# Fitting a minibinder to a DUF3006 protein

A binding site that mixes charged and nonpolar groups poses two problems at once. Charges give up their surrounding water and need partners in return, while hydrocarbon surfaces need a close fit. The target here, a DUF3006 domain-containing protein from Eubacteriales, presents both kinds of chemistry across its strands, loops and helical surface.

Target sequence: MYYSVDALENGTARLVDDAGGSAFVPAADLPPGAAQGDVLEQRDGVWSAAPEETKRRKARAALLLQQILERKNAPGNGGSE

Starting design, an 81-residue minibinder: MNSKDRKAVLELVSLMEELLNASGDEKDKLRKEIVKLAEKIMKYAKSDEAKNIAEALYIQAMSGKYSERKAKVNIIKKHLN

The predicted pose of the binder on its target:
């Protein structure tokens, strides 16, 4: 199950699941360096970083925005043709 | 994009703007509304542009940091004019 870090305040993290629900987790239980915008995975009660999923979501959102602004069905990496 | 799809996407942008200004339990309520509307647009909209906008906004609502969310919402809103 993937969660995204929404906020880190006063030793507590607000994490958001894919259905829009929040979980509140002690910051000490998160992987070192966890920050807003990072995607985490929970397995068997343990939180770990999911850097490939973070990167995948970021890339997907960027691709979609590129397609919206170009109004074309263009291939990948910022090309408009 | 037809007028029905445009109306639905503008509604989703409005919810995203509310999310940018929300705190606490209001965020959870708004995210759940955003998920529901985004899924409806992705499933039922006739235009690919509307579907792409809905997916891009969904990703920003569930993940990503505030500054990226704000920037993408503003870019999409300007595009829709």

All structures and binding effects described here are computed, and none is measured experimentally. Each trial makes one substitution in the binder and is compared with the working design, the best so far.

## Trial 1: lysine 32 to glutamine

Lys32, in the binder's second helix, only grazes the target's Ala19, Gly20 and Gly21. With glutamine, predicted affinity is essentially unchanged. Gln32 rests against Gly20, and the lysine's charge appears dispensable at this edge. The working design keeps lysine.

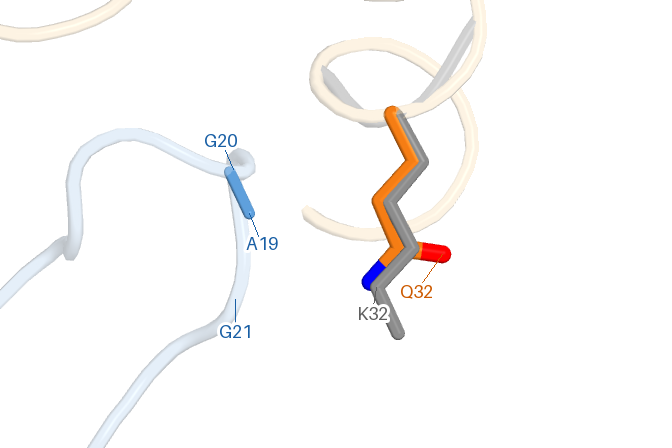
Lysine 32 to glutamine near the target's Ala19, Gly20 and Gly21, with the old side chain gray, the new one orange and target residues blue. Only one of the repeated predictions is pictured each time, with dashes for its possible hydrogen bonds; a bond that most other predictions lack is treated as absent in the text.

## Trial 2: arginine 69 to asparagine

The binder's Arg69, in helix 4, forms a salt bridge with the target's Asp6. Asparagine is computed to be unfavorable and is dropped. Short and neutral, it finds no lasting partner, and new backbone hydrogen bonds elsewhere apparently cannot replace the ion pair.

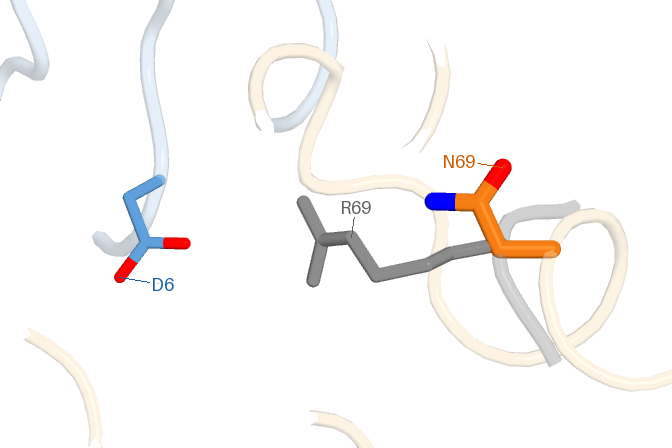
Arginine 69 to asparagine, with the target's Asp6.

## Trial 3: aspartate 28 to asparagine

From helix 2, Asp28 pairs with the target's Arg14 and hydrogen-bonds to its Ser22. The asparagine variant is expected to be a much weaker binder and is discarded. Its placement on the target is uncertain, so new contacts cannot be read. Since the amide nearly preserves the shape, the missing negative charge is the likely cause.

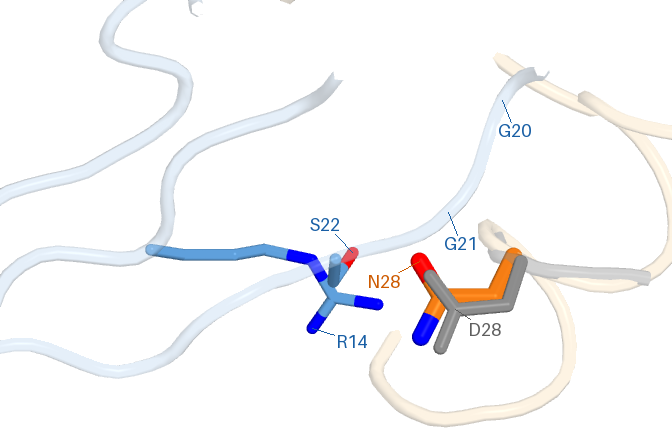
Aspartate 28 to asparagine, overlaid on the earlier pose, with the target's Arg14 and Ser22.

## Trial 4: lysine 27 to phenylalanine

Neighboring Lys27 makes a salt bridge with the target's Asp6 and lies along its Arg14. Predicted affinity falls sharply with phenylalanine, so lysine stays. The ring only brushes those residues, and the binder's Gly24 loses its backbone hydrogen bond to Arg14. A rigid, uncharged group probably disrupts this polar network.

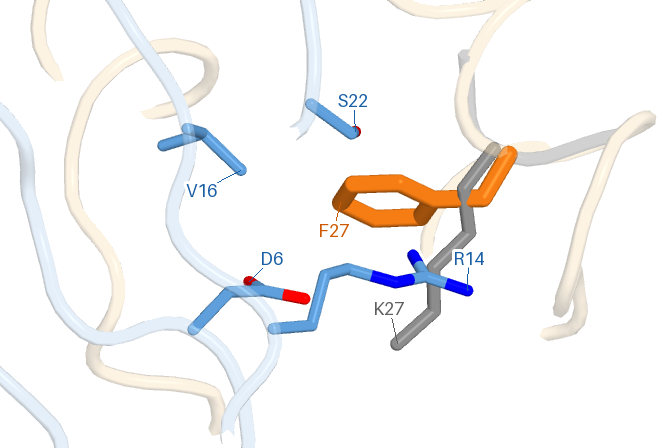
Phenylalanine in place of lysine 27, near the target's Asp6 and Arg14.

## Trial 5: isoleucine 76 to threonine

Ile76, in helix 4, sits against the target's Leu65. Threonine is predicted to diminish binding severely and is rejected. No reliable arrangement of the complex emerges. A smaller, polar side chain plausibly suits this hydrocarbon surface poorly, though it could also unsettle the binder's own helices.

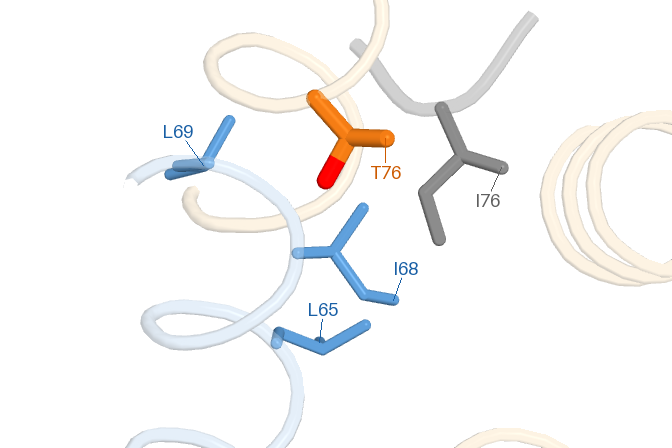
Isoleucine 76 to threonine, facing the target's Leu65, Ile68 and Leu69.

## Trial 6: histidine 79 to tyrosine

Near the binder's C-terminus, His79 touches the target's Ile68, Leu69 and Arg71. The modelled interface holds level with tyrosine. The new ring meets the target's Ile68 and Lys72, suggesting that either aromatic residue can cover this edge. Histidine remains.

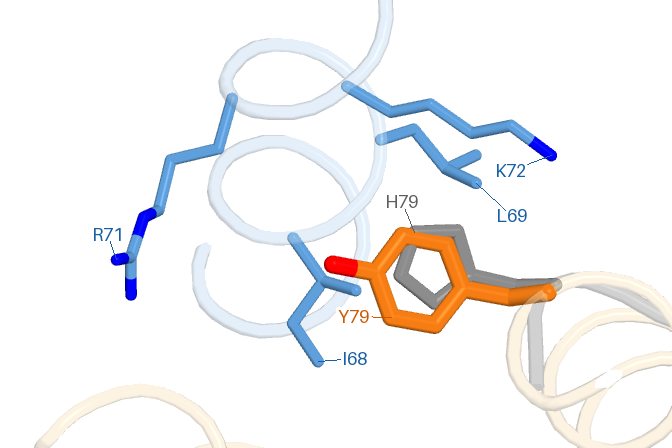
Histidine 79 to tyrosine, with the target's Ile68, Leu69, Arg71 and Lys72.

## Trial 7: aspartate 28 to leucine

Here a hydrocarbon replaces the binder carboxylate that engages the target's Arg14 and Ser22. The modelled interface deteriorates, and aspartate is retained. Leu28 makes only glancing contacts, while the binder's Lys27 and Gly24 lose their bonds to the target's Asp6 and Arg14, respectively. Again the charge seems to matter. New hydrogen bonds from binder residues 64 to 66 may soften the loss, but the contacts do not settle why leucine fares better than asparagine.

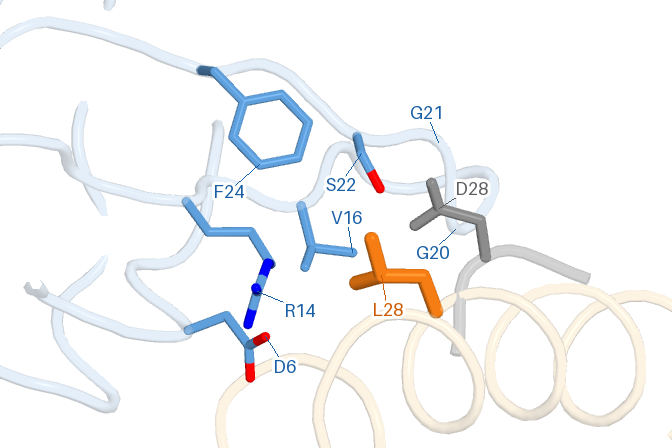
Aspartate 28 to leucine, among the target's Asp6, Arg14, Ser22 and Phe24.

## Trial 8: lysine 72 to tyrosine

The binder's Lys72, in helix 4, lies across the target's Ala61 and Leu65. Tyrosine is predicted to boost binding and enters the working design. It keeps those contacts and adds a hydrogen bond to the backbone of the target's Ala62, while the backbone of the binder's Met62 bonds to the target's Ser4. The likely benefit is a bulky, uncharged cover for a nonpolar patch that offers lysine no counter-charge.

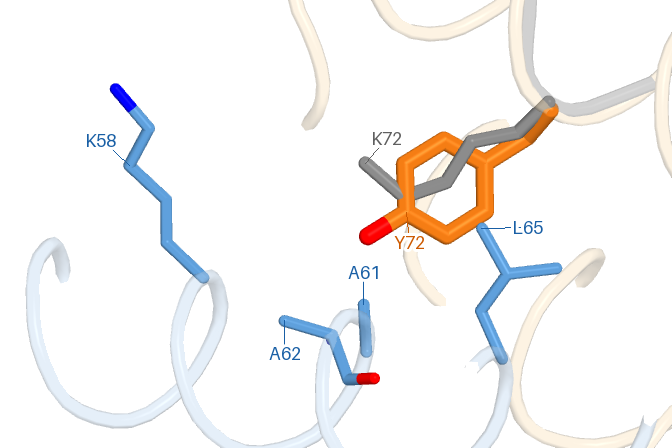
Lysine 72 to tyrosine, beside the target's Ala61, Ala62 and Leu65.

## Trial 9: tyrosine 58 to leucine

Tyr58, in helix 3, hydrogen-bonds to the backbone of the target's Asp18. With leucine, the design is expected to bind about as well. Leu58 has no persistent target contact, so the bond seems expendable, or is offset by small shifts elsewhere. Tyrosine stays.

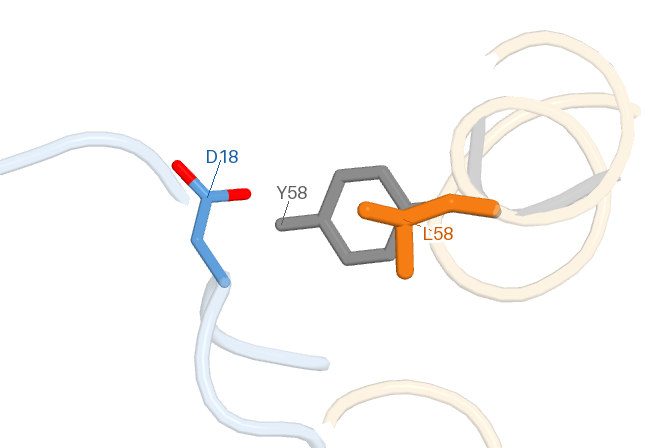
Tyrosine 58 to leucine, with the target's Asp18.

## Trial 10: glutamate 68 to leucine

Glu68, in the binder's fourth helix, forms an ion pair with the target's Lys58. Leucine is computed to be strongly unfavorable and is set aside. It does not engage the target, and helix 3 loses contacts with the target's Arg57 and Gln67. The salt bridge probably helps position the binder along this basic stretch of helix.

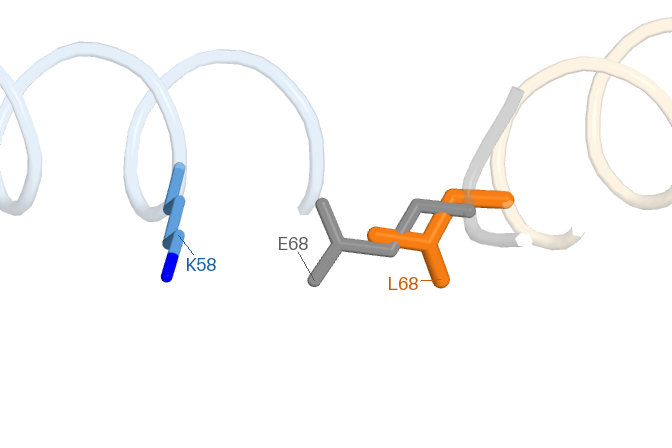
Glutamate 68 to leucine, opposite the target's Lys58.

## Trial 11: lysine 65 to arginine

In the binder loop preceding helix 4, Lys65 leans on the target's Gln36. Arginine leaves predicted affinity about where it was and is not adopted. Its positive charge approaches that of the target's Lys58, a possible cost that a new backbone hydrogen bond from the binder's Gly64 to Gln36 may balance.

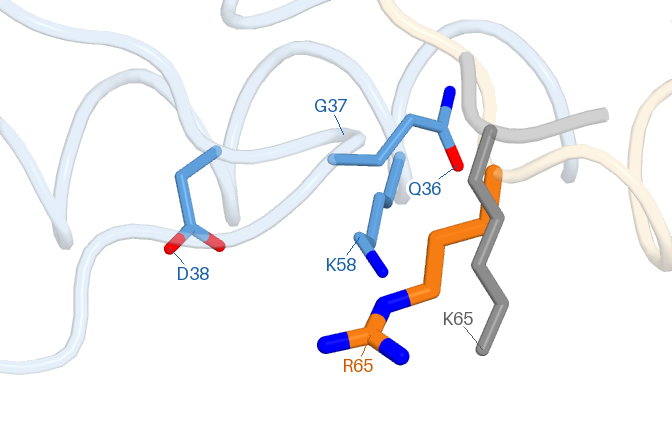
Lysine 65 to arginine, near the target's Gln36 and Lys58.

## Trial 12: isoleucine 53 to methionine

Ile53, in helix 3, meets the target's Ile68. Methionine is computed to be neutral, so isoleucine remains. Met53 reaches the same partner, and although some helix 4 contacts lapse, either long nonpolar side chain appears adequate.

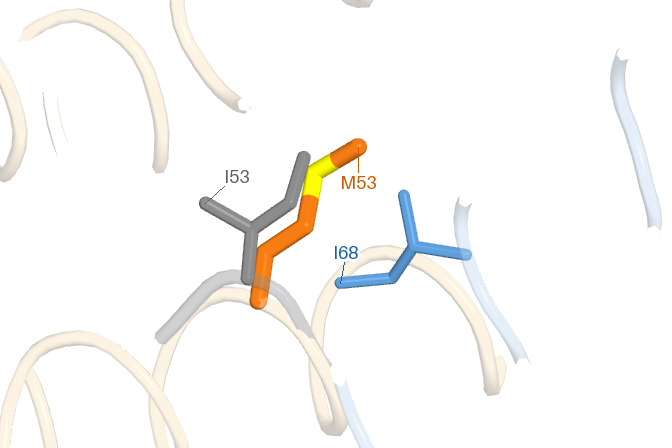
Isoleucine 53 to methionine, against the target's Ile68.

## Trial 13: isoleucine 53 to alanine

The same side chain facing the target's Ile68 is now cut back to a methyl group. Predicted affinity falls steeply, and the substitution is rejected. Ala53 has no dependable contact with the target. Together with the methionine result, this suggests that the position needs nonpolar bulk more than an exact shape.

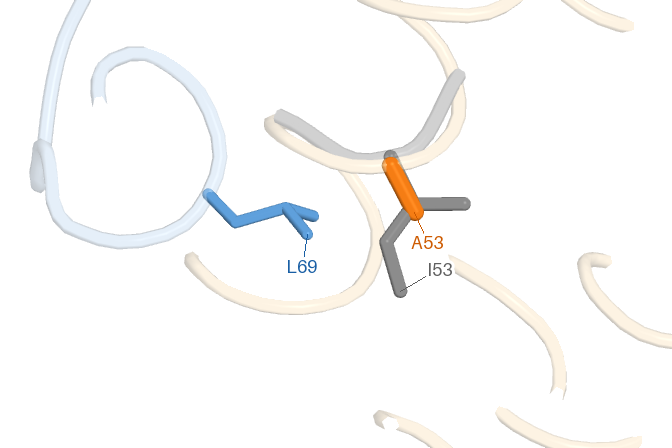
Isoleucine 53 to alanine, with the old binder overlaid on the new pose and the target's Leu69 drawn.

## Trial 14: tyrosine 72 to methionine

The binder's Tyr72 covers the target's Ala61 and Leu65 and bonds to its Ala62 backbone. Methionine is expected to make a comparable binder. It preserves the packing without the hydrogen bond, which suggests that tyrosine's advantage over lysine comes mainly from uncharged coverage. The working design keeps tyrosine.

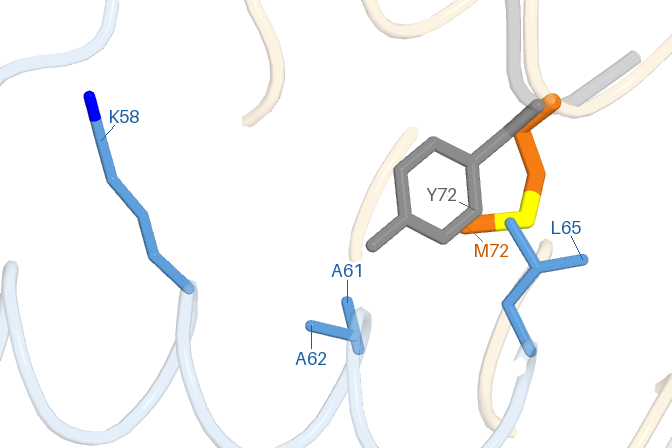
Tyrosine 72 to methionine, with the target's Ala61, Ala62 and Leu65.

## Trial 15: isoleucine 59 to threonine

From helix 3, Ile59 nestles among the target's Arg57, Arg60 and Ala61. Threonine is predicted to diminish binding and is not kept. It reaches only Ala61, probably because it is too short and polar to lie along the hydrocarbon stems of the arginines.

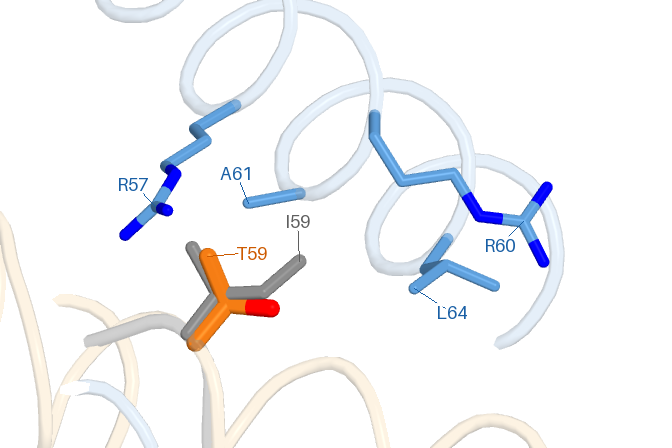
Isoleucine 59 to threonine, among the target's Arg57, Arg60 and Ala61.

## Trial 16: isoleucine 75 to lysine

Ile75, in helix 4, spans the target's Leu65 and Leu69. The lysine variant is expected to be a weaker binder, so isoleucine stays. Lys75 retains only Leu65, and the salt bridge from the binder's Glu68 to the target's Lys58 disappears. A charge beside these leucines likely fits poorly and may shift the helix.

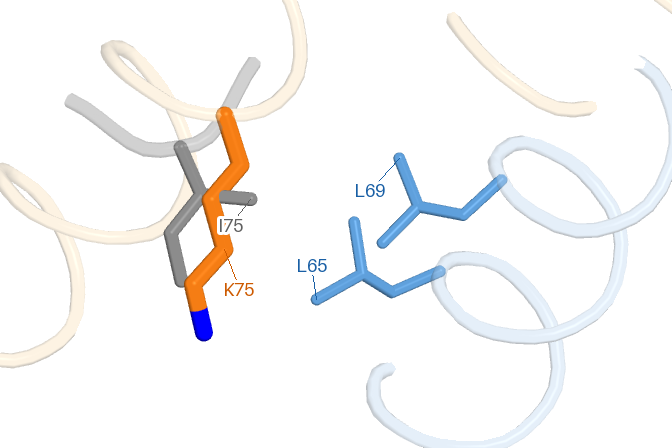
Isoleucine 75 to lysine, facing the target's Leu65 and Leu69.

## Trial 17: methionine 62 to isoleucine

At the end of helix 3, Met62 touches the target's Gly20, and its backbone bonds to the target's Ser4. With isoleucine the modelled interface improves, and the substitution is carried forward. Ile62 trades those contacts for packing against the target's Val16 and Asp18. A compact, branched side chain may fit this strand and loop more snugly.

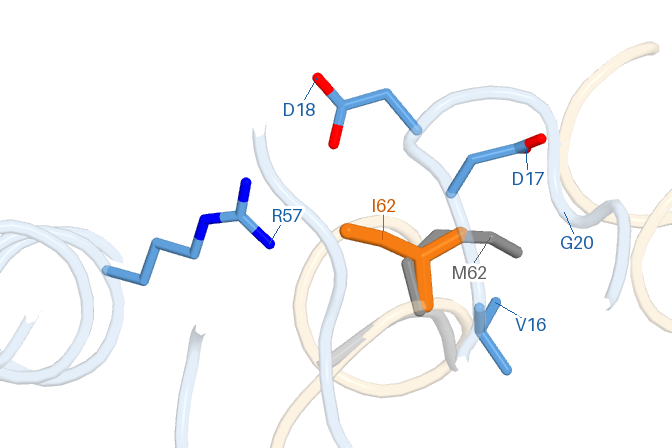
Methionine 62 to isoleucine, with the target's Val16, Asp18 and Gly20.

## The resulting design

The best design overall combines lysine 72 to tyrosine with methionine 62 to isoleucine. Its predicted affinity is far higher than that of the starting design, and its interface is modelled with confidence.

Final sequence: MNSKDRKAVLELVSLMEELLNASGDEKDKLRKEIVKLAEKIMKYAKSDEAKNIAEALYIQAISGKYSERKAYVNIIKKHLN

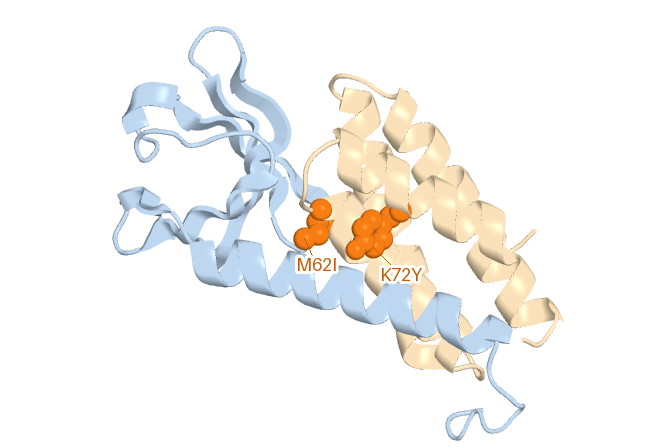
The final complex, with the target pale blue, the binder pale orange and the side chains that differ from the start as orange spheres.

## What this target asks of a binder

The predictions favor complementary charges at the polar parts of the site. The binder's Lys27 and Arg69 pair with the target's Asp6, its Asp28 with the target's Arg14, and its Glu68 with the target's Lys58. Every neutral replacement tried at these positions lowers predicted affinity.

Along the target's helix, the predictions favor substantial, uncharged side chains: isoleucine or methionine at binder position 53, tyrosine or methionine at 72, and isoleucine at 59, 75 and 76. Isoleucine is also preferred at 62, against the target's Val16. Binder positions 32, 58, 65 and 79 tolerate the alternatives tried, without predicted gain.

The changes to avoid are breaking those ion pairs, shrinking the nonpolar side chains, and placing polar or charged groups against the target's Ala61, Leu65 and Leu69.